# Designing an antibody Fv against a bacterial Ig-like protein

The target is a bacterial Ig-like domain-containing protein from Bacteroidales.

Target sequence: MLETYINSLDIRMELEDSIFSMYPDTLHMNIINNSDYKLLTGSRYSMKYFESGIWKSISQLENTIWADVEIPVDPQSSRGSDAILFIRNLKPGRYRIEKEFSIVIPTIKRSPNNIRITLSDEFILK

Starting heavy (HC) and light (LC) chains, each numbered sequentially: VH: EVQLVESGGGLVQPGGSLRLSCAASGFTIDFIKMHWVRQAPGKGLEWVASIKASSGSTSYADSVKGRFTISADTSKNTAYLQMNSLRAEDTAVYYCARKPDSSGSGNALHYWGQGTLVTVSS VL: DIQMTQSPSSLSASVGDRVTITCRASQSYYNEVAWYQQKPGKAPKLLIYSTNKLQSGVPSRFSGSRSGTDFTLTISSLQPEDFATYYCQQKDVIYYTFGQGTKVEIK

Here is the predicted structure of the unmutated complex.
């Protein structure tokens, strides 16, 4: 019931560019919040590489120390956000960037007010 | 070579419906935002809608929100614009378009189709 | 919502003239404008993206600039093939807005 309701919310993340011939320094993202809830995120993201039919985590990002920032996305709004690519020697292939968001529900002050969703989009490095 | 080919335009009565298609070639639409832009006879350009298939995100101009639906079928490499509750002011040439190949160019539209004419008249 | 006010709506000029066309954005938080040329019966042709970056294959007599919320397209020396209608366009995250157009006519 709660999962079904959360999945019905129109919240998306899209990359501005998804096809690169040269290794980019920055991924420019648009976050689209067509829900009635405020979203929170930070600088943290994860990435996966598509290989042999499966998505594999990029382990260097798993141990990264991230800046302690809070980035709000208001209800019924959209916002640009940038991911600085720390990993340099990425090989050509198909990637997925993933980013966690918290959905703020004002009437809940305990762990349910930290309802989390993961948004993603894909890119190709040639 | 990148090509975009619109189809599905025609004459329709007010209140009617029409579906436009944009067949893409030379790239896969999965990862590229696709746009519809229209131009009424003798008038300027008006952005209508956009879709990015990989993320599922869509956006619409206020003038068409609730009446038009943009969609994509990645297996056919085709974007669609379903137009319902058509009005005389929707009469226009409808173009599909996409960004330039250069990174950092996502504010702009470089590849355009030839356009398909939609006429809404009784 | 970003609104673009483009001026002038039309102008007359001679071959060799320096021509400037201005777009004013209603808000200043996004600084990326594209410029297009359109001839009758044709789809628009991209000239400038990201305010001042020349699209591949576009002659260097075209340039773009910005001052505050005013964006300018300049044709340094007008050529016979430049008589057309020009549009600016801005993007607010995921919403796109075109100016009203400027028709450049031969004097």
């Amino acid at each position: 019931m709660l999962e079904t309701y959360i999945n019905s919310l129109d919240i998306r993340m899209e990359l501005e560019d998804s096809i690169f011939s040269m290794y980019p320094d920055t991924l420019h993202m648009n976050i689209i919040n067509n829900s009635d809830y405020k979203l929170l995120t930070g600088s943290r993201y994860s990435m996966k590489y598509f290989e042999s039919g499966i998505w594999k985590s990029i382990s260097q990002l798993e141990n990264t120390i991230w800046a302690d920032v809070e980035i709000p996305v208001d209800p019924q709004s959209s916002r640009g956000s940038d991911a600085i690519l720390f990993i340099r020697n990425l090989k050509p292939g198909r990637y997925r960037i993933e980013k966690e968001f918290s959905i703020v529900i004002p009437t809940i002050k305990r762990s349910p007010n930290n309802i989390r969703i993961t948004l993603s989009d894909e890119f190709i490095l040639k | 070579e990148v090509q975009l080919v619109e189809s599905g335009g025609g004459l329709v009565q007010p209140g009617g419906s029409l579906r436009l298609s944009c067949a893409a070639s030379g790239f896969t639409i999965d990862f590229i935002k696709m746009h519809w832009v229209r131009q009424a006879p003798g008038k300027g350009l008006e952005w209508v809608a956009s879709i990015k298939a990989s993320s599922g995100s869509t956006s619409y101009a206020d003038s068409v929100k609730g009446r038009f639906t943009i969609s994509a079928d990645t297996s056919k490499n085709t974007a669609y614009l379903q137009m319902n509750s058509l009005r005389a002011e929707d009469t226009a040439v409808y173009y599909c378009a996409r960004k330039p190949d250069s990174s950092g160019s996502g504010n702009a539209l470089h590849y355009w189709g030839q356009g398909t004419l939609v006429t809404v008249s009784s | 919502d970003i609104q673009m006010t483009q001026s002038p709506s039309s102008l007359s000029a001679s071959v060799g003239d320096r021509v400037t066309i201005t777009c004013r954005a209603s808000q200043s938080y996004y600084n990326e404008v594209a410029w297009y040329q359109q001839k009758p019966g044709k789809a628009p042709k991209l000239l400038i993206y990201s305010t001042n970056k020349l699209q591949s294959g576009v002659p260097s007599r075209f340039s773009g600039s910005r001052s505050g919320t005013d964006f300018t397209l300049t044709i340094s020396s007008l050529q016979p093939e430049d008589f057309a209608t020009y549009y600016c366009q801005q993007k607010d995250v995921i919403y796109y807005t075109f100016g009203q157009g400027t028709k450049v006519e031969i004097k």

Every structure and binding outcome here is predicted from a modeled interface, not measured.

## Mutant 1

The replacements are F to L at HC position 31, S to W at HC 55, S to K at HC 103 and Y to S at LC 30. HC F31 rests against target E122 and I124, HC S55 against E14, and HC S103 against F20. LC Y30 has no stable contact. True or false: these changes would boost affinity.

Result: False; predicted affinity falls sharply. No reliable pose emerges. Tryptophan may be too bulky beside target E14, but any of the four could be responsible.

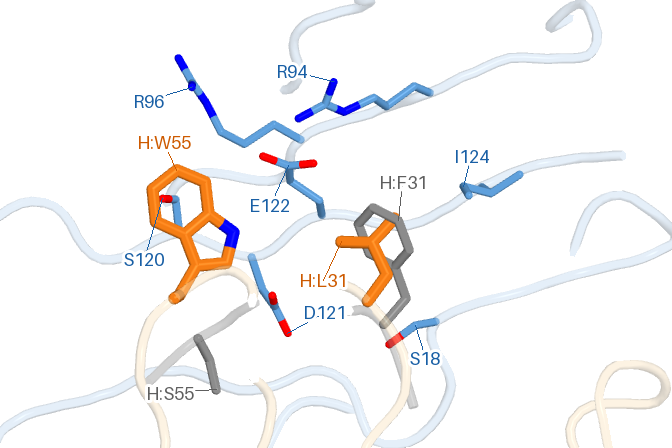
F to L at HC 31 and S to W at HC 55 near target D121, E122 and I124, with old side chains gray, new ones orange and target residues blue. In every panel, a dashed line is a polar contact in that particular model; the discussion ignores those that don't recur across predictions.

## Mutant 2

This HC mutant combines S to D at 55, G to T at 56, K to R at 99 and G to R at 106. S55 touches target E14, K99 forms a salt bridge with target D17, and the glycines graze target R12, E16 and D17. Judge the mutant: does binding drop?

Result: Yes, predicted binding drops steeply. The model cannot place the binder with confidence. An aspartate beside target E14 could be repelled, and replacing glycines could strain the loops.

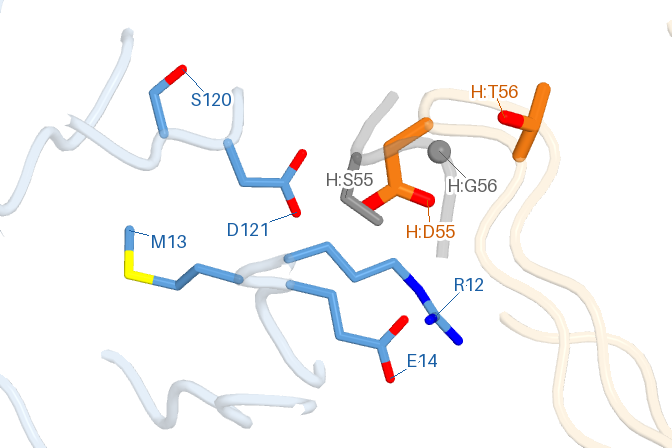
S to D at HC 55 and G to T at HC 56, with target R12, E14 and D121.

## Mutant 3

Here S becomes G at HC 105, and N becomes D at LC 52. The serine only brushes target D17, and the asparagine has no regular partner. Does the pair improve binding, or is it a liability?

Result: It improves predicted binding, and this mutant becomes the incumbent. Neither new residue holds a contact, so the benefit may be indirect. HC K99 gains a salt bridge to target E16 and HC K33 settles against E14, while HC G104 loses its backbone hydrogen bond to D17.

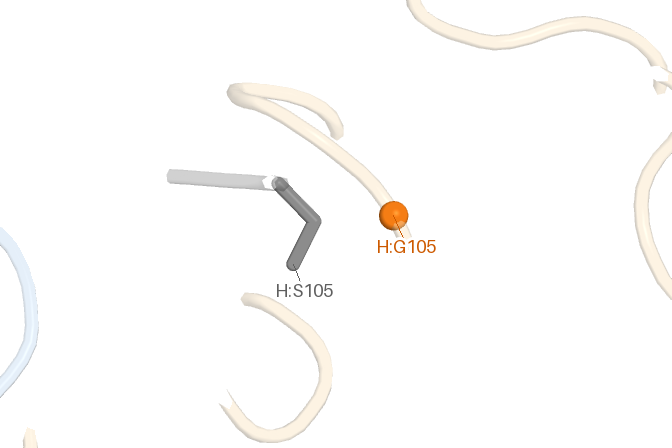
S to G at HC 105, with no target residue near enough to draw.

## Mutant 4

The replacements are Y to R at LC 29 and I to R at LC 94. The tyrosine lies against target G80, and the isoleucine against N30, I32 and S78. True or false: they make the binder weaker.

Result: True, it is predicted to be much weaker. LC R29 loses touch with the target, and LC R94 keeps only I32. HC K33 and K99 also lose their salt bridges to target E16. Long, charged side chains probably fit these largely uncharged spots poorly.

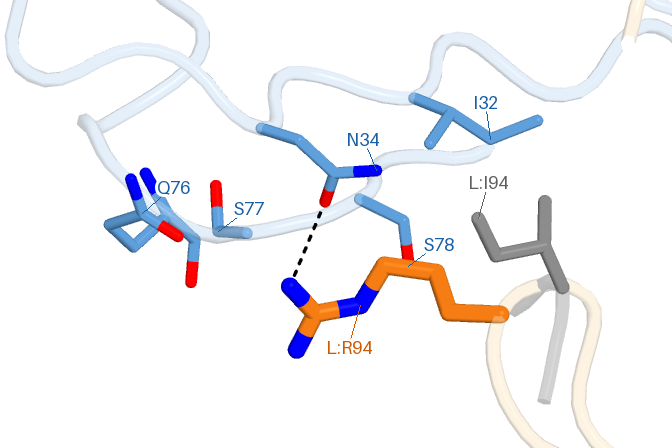
I to R at LC 94 near target I32 and S78, with the old binder laid onto the new pose.

## Mutant 5

Next come S to G at HC 103, which lacks a stable contact in the incumbent, and Y to F at LC 95, which grazes target S78. True or false: these would raise affinity.

Result: False; predicted affinity stays about level, and the incumbent remains. HC G103 is also unengaged, and LC F95 still grazes S78. Neither lost hydroxyl seems to contribute much here.

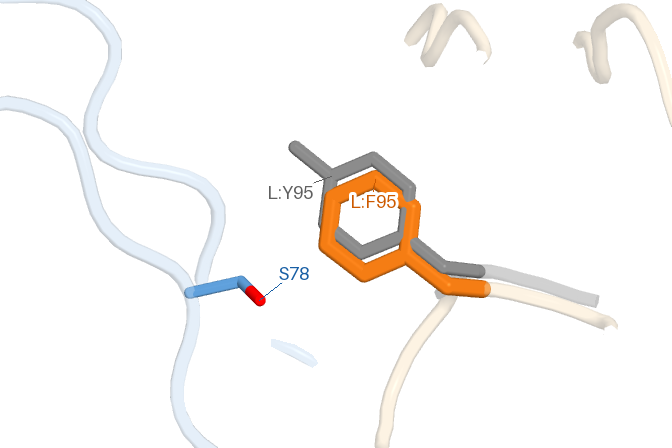
Y to F at LC 95, beside target S78.

## Mutant 6

This mutant pairs K to R at HC 52 with Y to S at LC 30. The lysine hydrogen-bonds to target S18 and the L15 backbone, and forms a salt bridge with D121. The tyrosine lightly touches target E16 and N30. Does binding drop?

Result: Yes, predicted binding plunges, with no dependable pose. Arginine keeps the charge, but its broad, flat tip may not fit among three partners. The LC replacement also appears in mutant 1, so it remains a suspect.

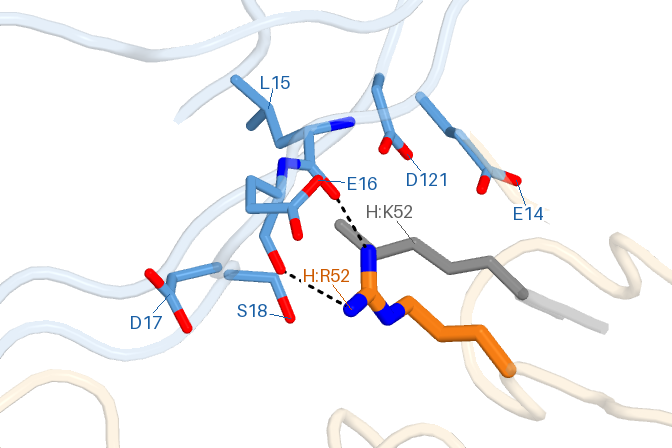
K to R at HC 52, among target L15, S18 and D121.

## Mutant 7

The replacements are S to A at HC 54, which hydrogen-bonds to target D121, and S to N at HC 103, which has no consistent partner. Are they an improvement or a liability?

Result: They are a predicted liability. HC N103 reaches target F20, but alanine has no hydroxyl to offer D121, and HC S55 loses contact with E14 and D121. New hydrogen bonds from HC S57 and T58 to target R12 apparently do not compensate.

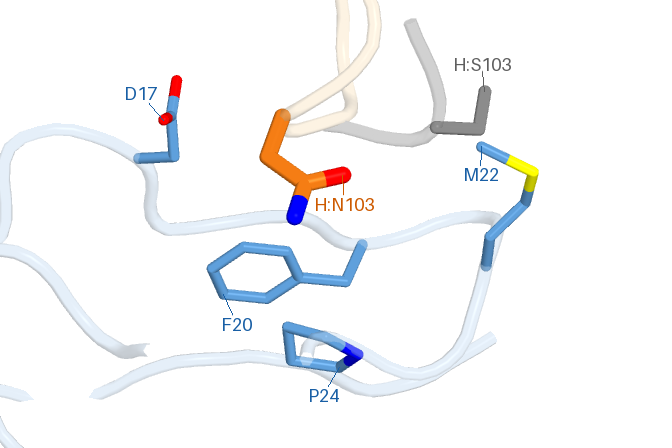
S to N at HC 103 near target F20 and M22, with the old binder laid onto the new pose.

## Mutant 8

Now G becomes E at HC 56, and S becomes G at HC 57. The glycine brushes target R12, while the serine contacts R12 and hydrogen-bonds to E14. True or false: the binder weakens.

Result: True, it weakens greatly in the prediction. HC E56 finds no partner, HC G57 only skims the target, and HC S54 loses its bond to D121. HC T58 and S59 gain bonds to target R12, suggesting that the loop shifts away from its acidic partners.

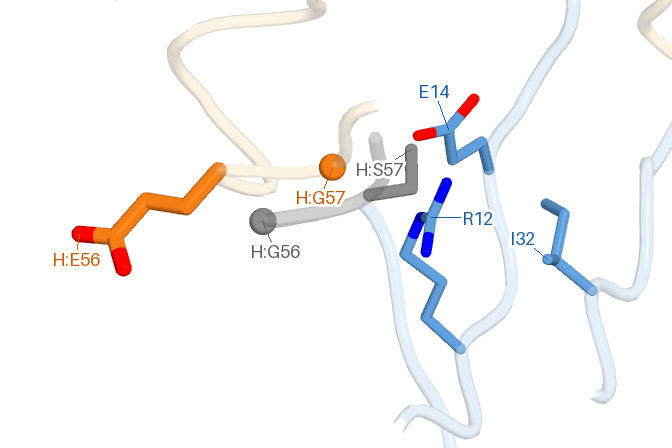
G to E at HC 56 and S to G at HC 57, with target R12, E14 and I32.

## Mutant 9

This mutant has P to D at HC 100, N to K at HC 107, V to D at LC 93 and I to L at LC 94. The HC residues graze target D17 and E16, respectively. Both LC residues lean on target N30 and S78, with the valine also reaching R79 and the isoleucine I32. True or false: affinity would rise.

Result: False; predicted affinity is far lower. No trustworthy pose is found. Putting a charge in the valine's place may be costly, as may an acid near target D17, but neither is tested alone.

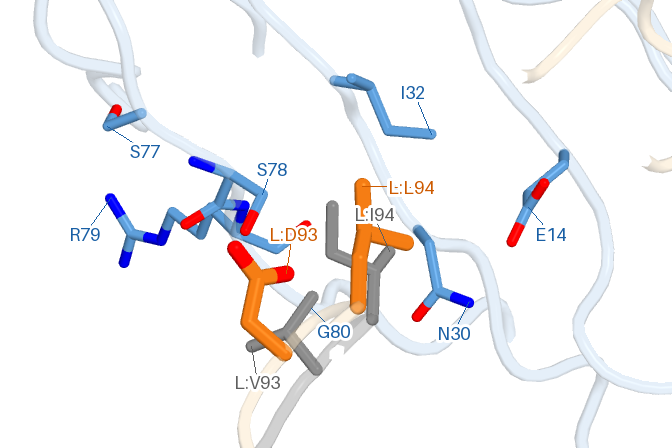
V to D at LC 93 and I to L at LC 94 near target N30, I32 and S78, with the mutant laid onto the incumbent's pose.

## Mutant 10

The replacements are S to H at HC 59, which brushes target I32, and Y to H at LC 29, which rests on target G80. Judge the mutant: does binding drop?

Result: Yes, modeled binding drops heavily. HC H59 contacts I32 and hydrogen-bonds to E14, but LC H29 loses G80, and HC S54 and S55 let go of D121. The added bulk at HC 59 may displace its loop, or the tyrosine may be missed.

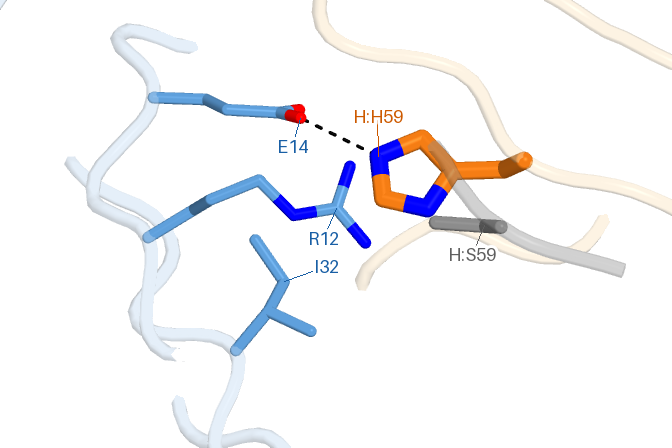
S to H at HC 59, with target R12, E14 and I32.

## Mutant 11

Here the changes are K to R at HC 33, S to G at HC 57, S to Q at HC 103 and Y to F at LC 30. HC K33 bridges target E14 and E16, and HC S57 hydrogen-bonds to E14. HC S103 is unengaged, and LC Y30 grazes target E16 and N30. Do they help binding or hurt it?

Result: They hurt predicted binding. HC Q103 gains contacts along target F20 to M22. However, HC R33 bridges only E14, HC G57 lacks the serine's bond, and HC K99 loses E16. These polar losses probably outweigh the gain.

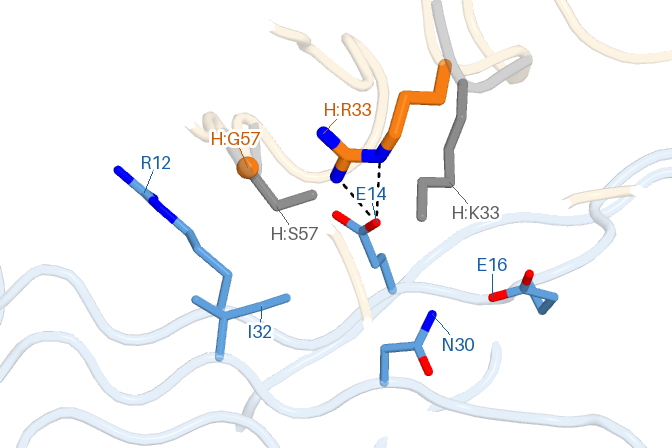
K to R at HC 33 and S to G at HC 57, with target R12, E14 and E16.

## Mutant 12

The replacements are S to T at HC 54 and S to G at HC 102. The first serine hydrogen-bonds to target D121. The second touches target D17 and F20 and bonds to the I19 backbone. True or false: the binder becomes weaker.

Result: False, it is predicted to be stronger and becomes the incumbent. HC T54 keeps the D121 bond and adds contact with E122, plausibly through its extra methyl. HC G102 pairs backbone to backbone with target I19, and HC S103 now bonds to the target's backbone. Either replacement could account for the gain.

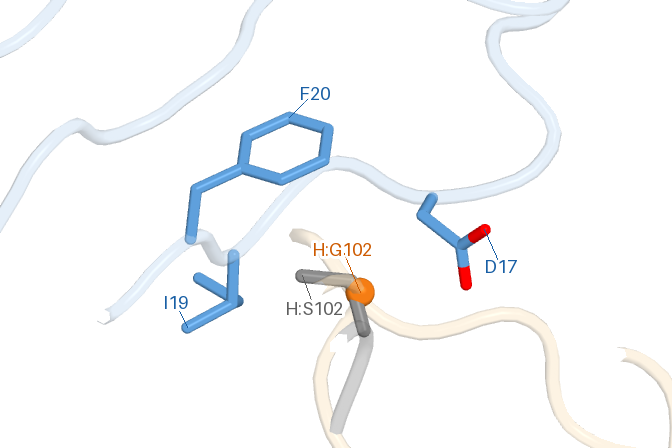
S to G at HC 102, beside target D17, I19 and F20.

## Mutant 13

This mutant combines K to N at HC 33 with I to W at LC 94. The lysine bridges target E14 and E16, and the isoleucine sits against N30, I32 and S78. True or false: these would boost affinity.

Result: False; computed affinity falls a long way, and the pose is uncertain. Asparagine cannot form the lysine's salt bridges, and tryptophan may crowd the isoleucine's site.

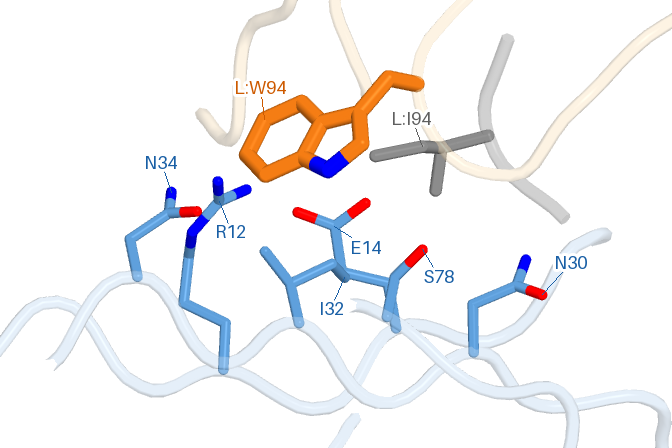
I to W at LC 94, near target N30, I32 and S78.

## Mutant 14

The HC replacements are D to K at 30, P to A at 100, S to P at 103 and G to E at 104. D30 and G104 have no stable contacts, and P100 grazes target D17. S103 touches target M22 and bonds to the backbone of S21 and M22. Does binding drop?

Result: No, predicted binding climbs, making this the incumbent. HC P103 rests on target F20, HC E104 rests on M22, and HC A100 still grazes D17. The new packing may offset both HC K30's approach to the like-charged target R94 and the loss of HC D101's salt bridge to K126. No single replacement can be credited.

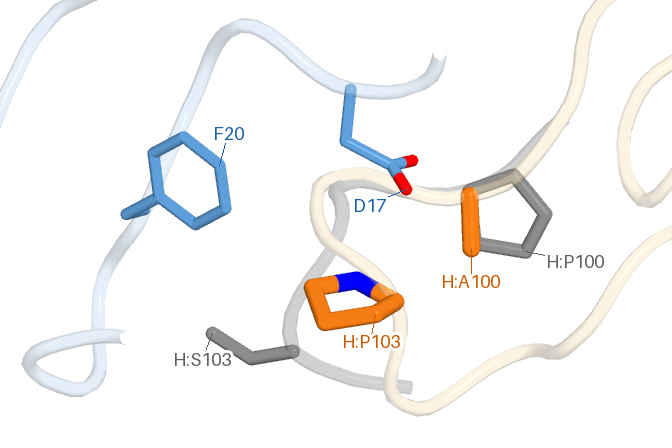
S to P at HC 103 and P to A at HC 100 near target D17 and F20, with the old binder laid onto the new pose.

## What this target wants

Mutant 14 is the best design overall, with a confidently modeled interface and far better predicted binding than the start. It carries the replacements from mutants 3, 12 and 14.

Final sequences: VH: EVQLVESGGGLVQPGGSLRLSCAASGFTIKFIKMHWVRQAPGKGLEWVASIKATSGSTSYADSVKGRFTISADTSKNTAYLQMNSLRAEDTAVYYCARKADGPEGGNALHYWGQGTLVTVSS VL: DIQMTQSPSSLSASVGDRVTITCRASQSYYNEVAWYQQKPGKAPKLLIYSTDKLQSGVPSRFSGSRSGTDFTLTISSLQPEDFATYYCQQKDVIYYTFGQGTKVEIK

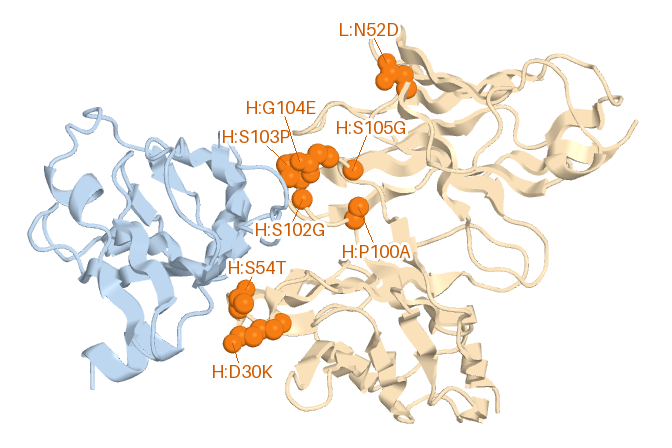
The final complex, with the target pale blue, the binder pale orange and side chains that differ from the start shown as orange spheres.

The predictions favor lysines at HC 33, 52 and 99 and LC 91, facing the acidic target residues E14, E16, D17 and D121. They also favor small hydroxyl side chains at HC 54, 55 and 57, close to target D121 and E14, with threonine at HC 54 adding contact with E122.

Nonpolar packing surrounds these bonds. HC F31 covers target I19, E122 and I124, while LC Y29, V93 and I94 cover the patch around target N30, I32 and S78 to G80. In the third HC loop, the favored design has G102 against the target's I19 backbone and P103 on F20.

The predictions discourage swapping the HC lysines, even for arginine, removing the hydroxyls at HC 54 or 57, and adding charge or bulk at HC 55 and 56 or LC 93 and 94. Because every mutant combines replacements, these preferences are inferences, and a new contact seems to be worth little when established ones are lost with it.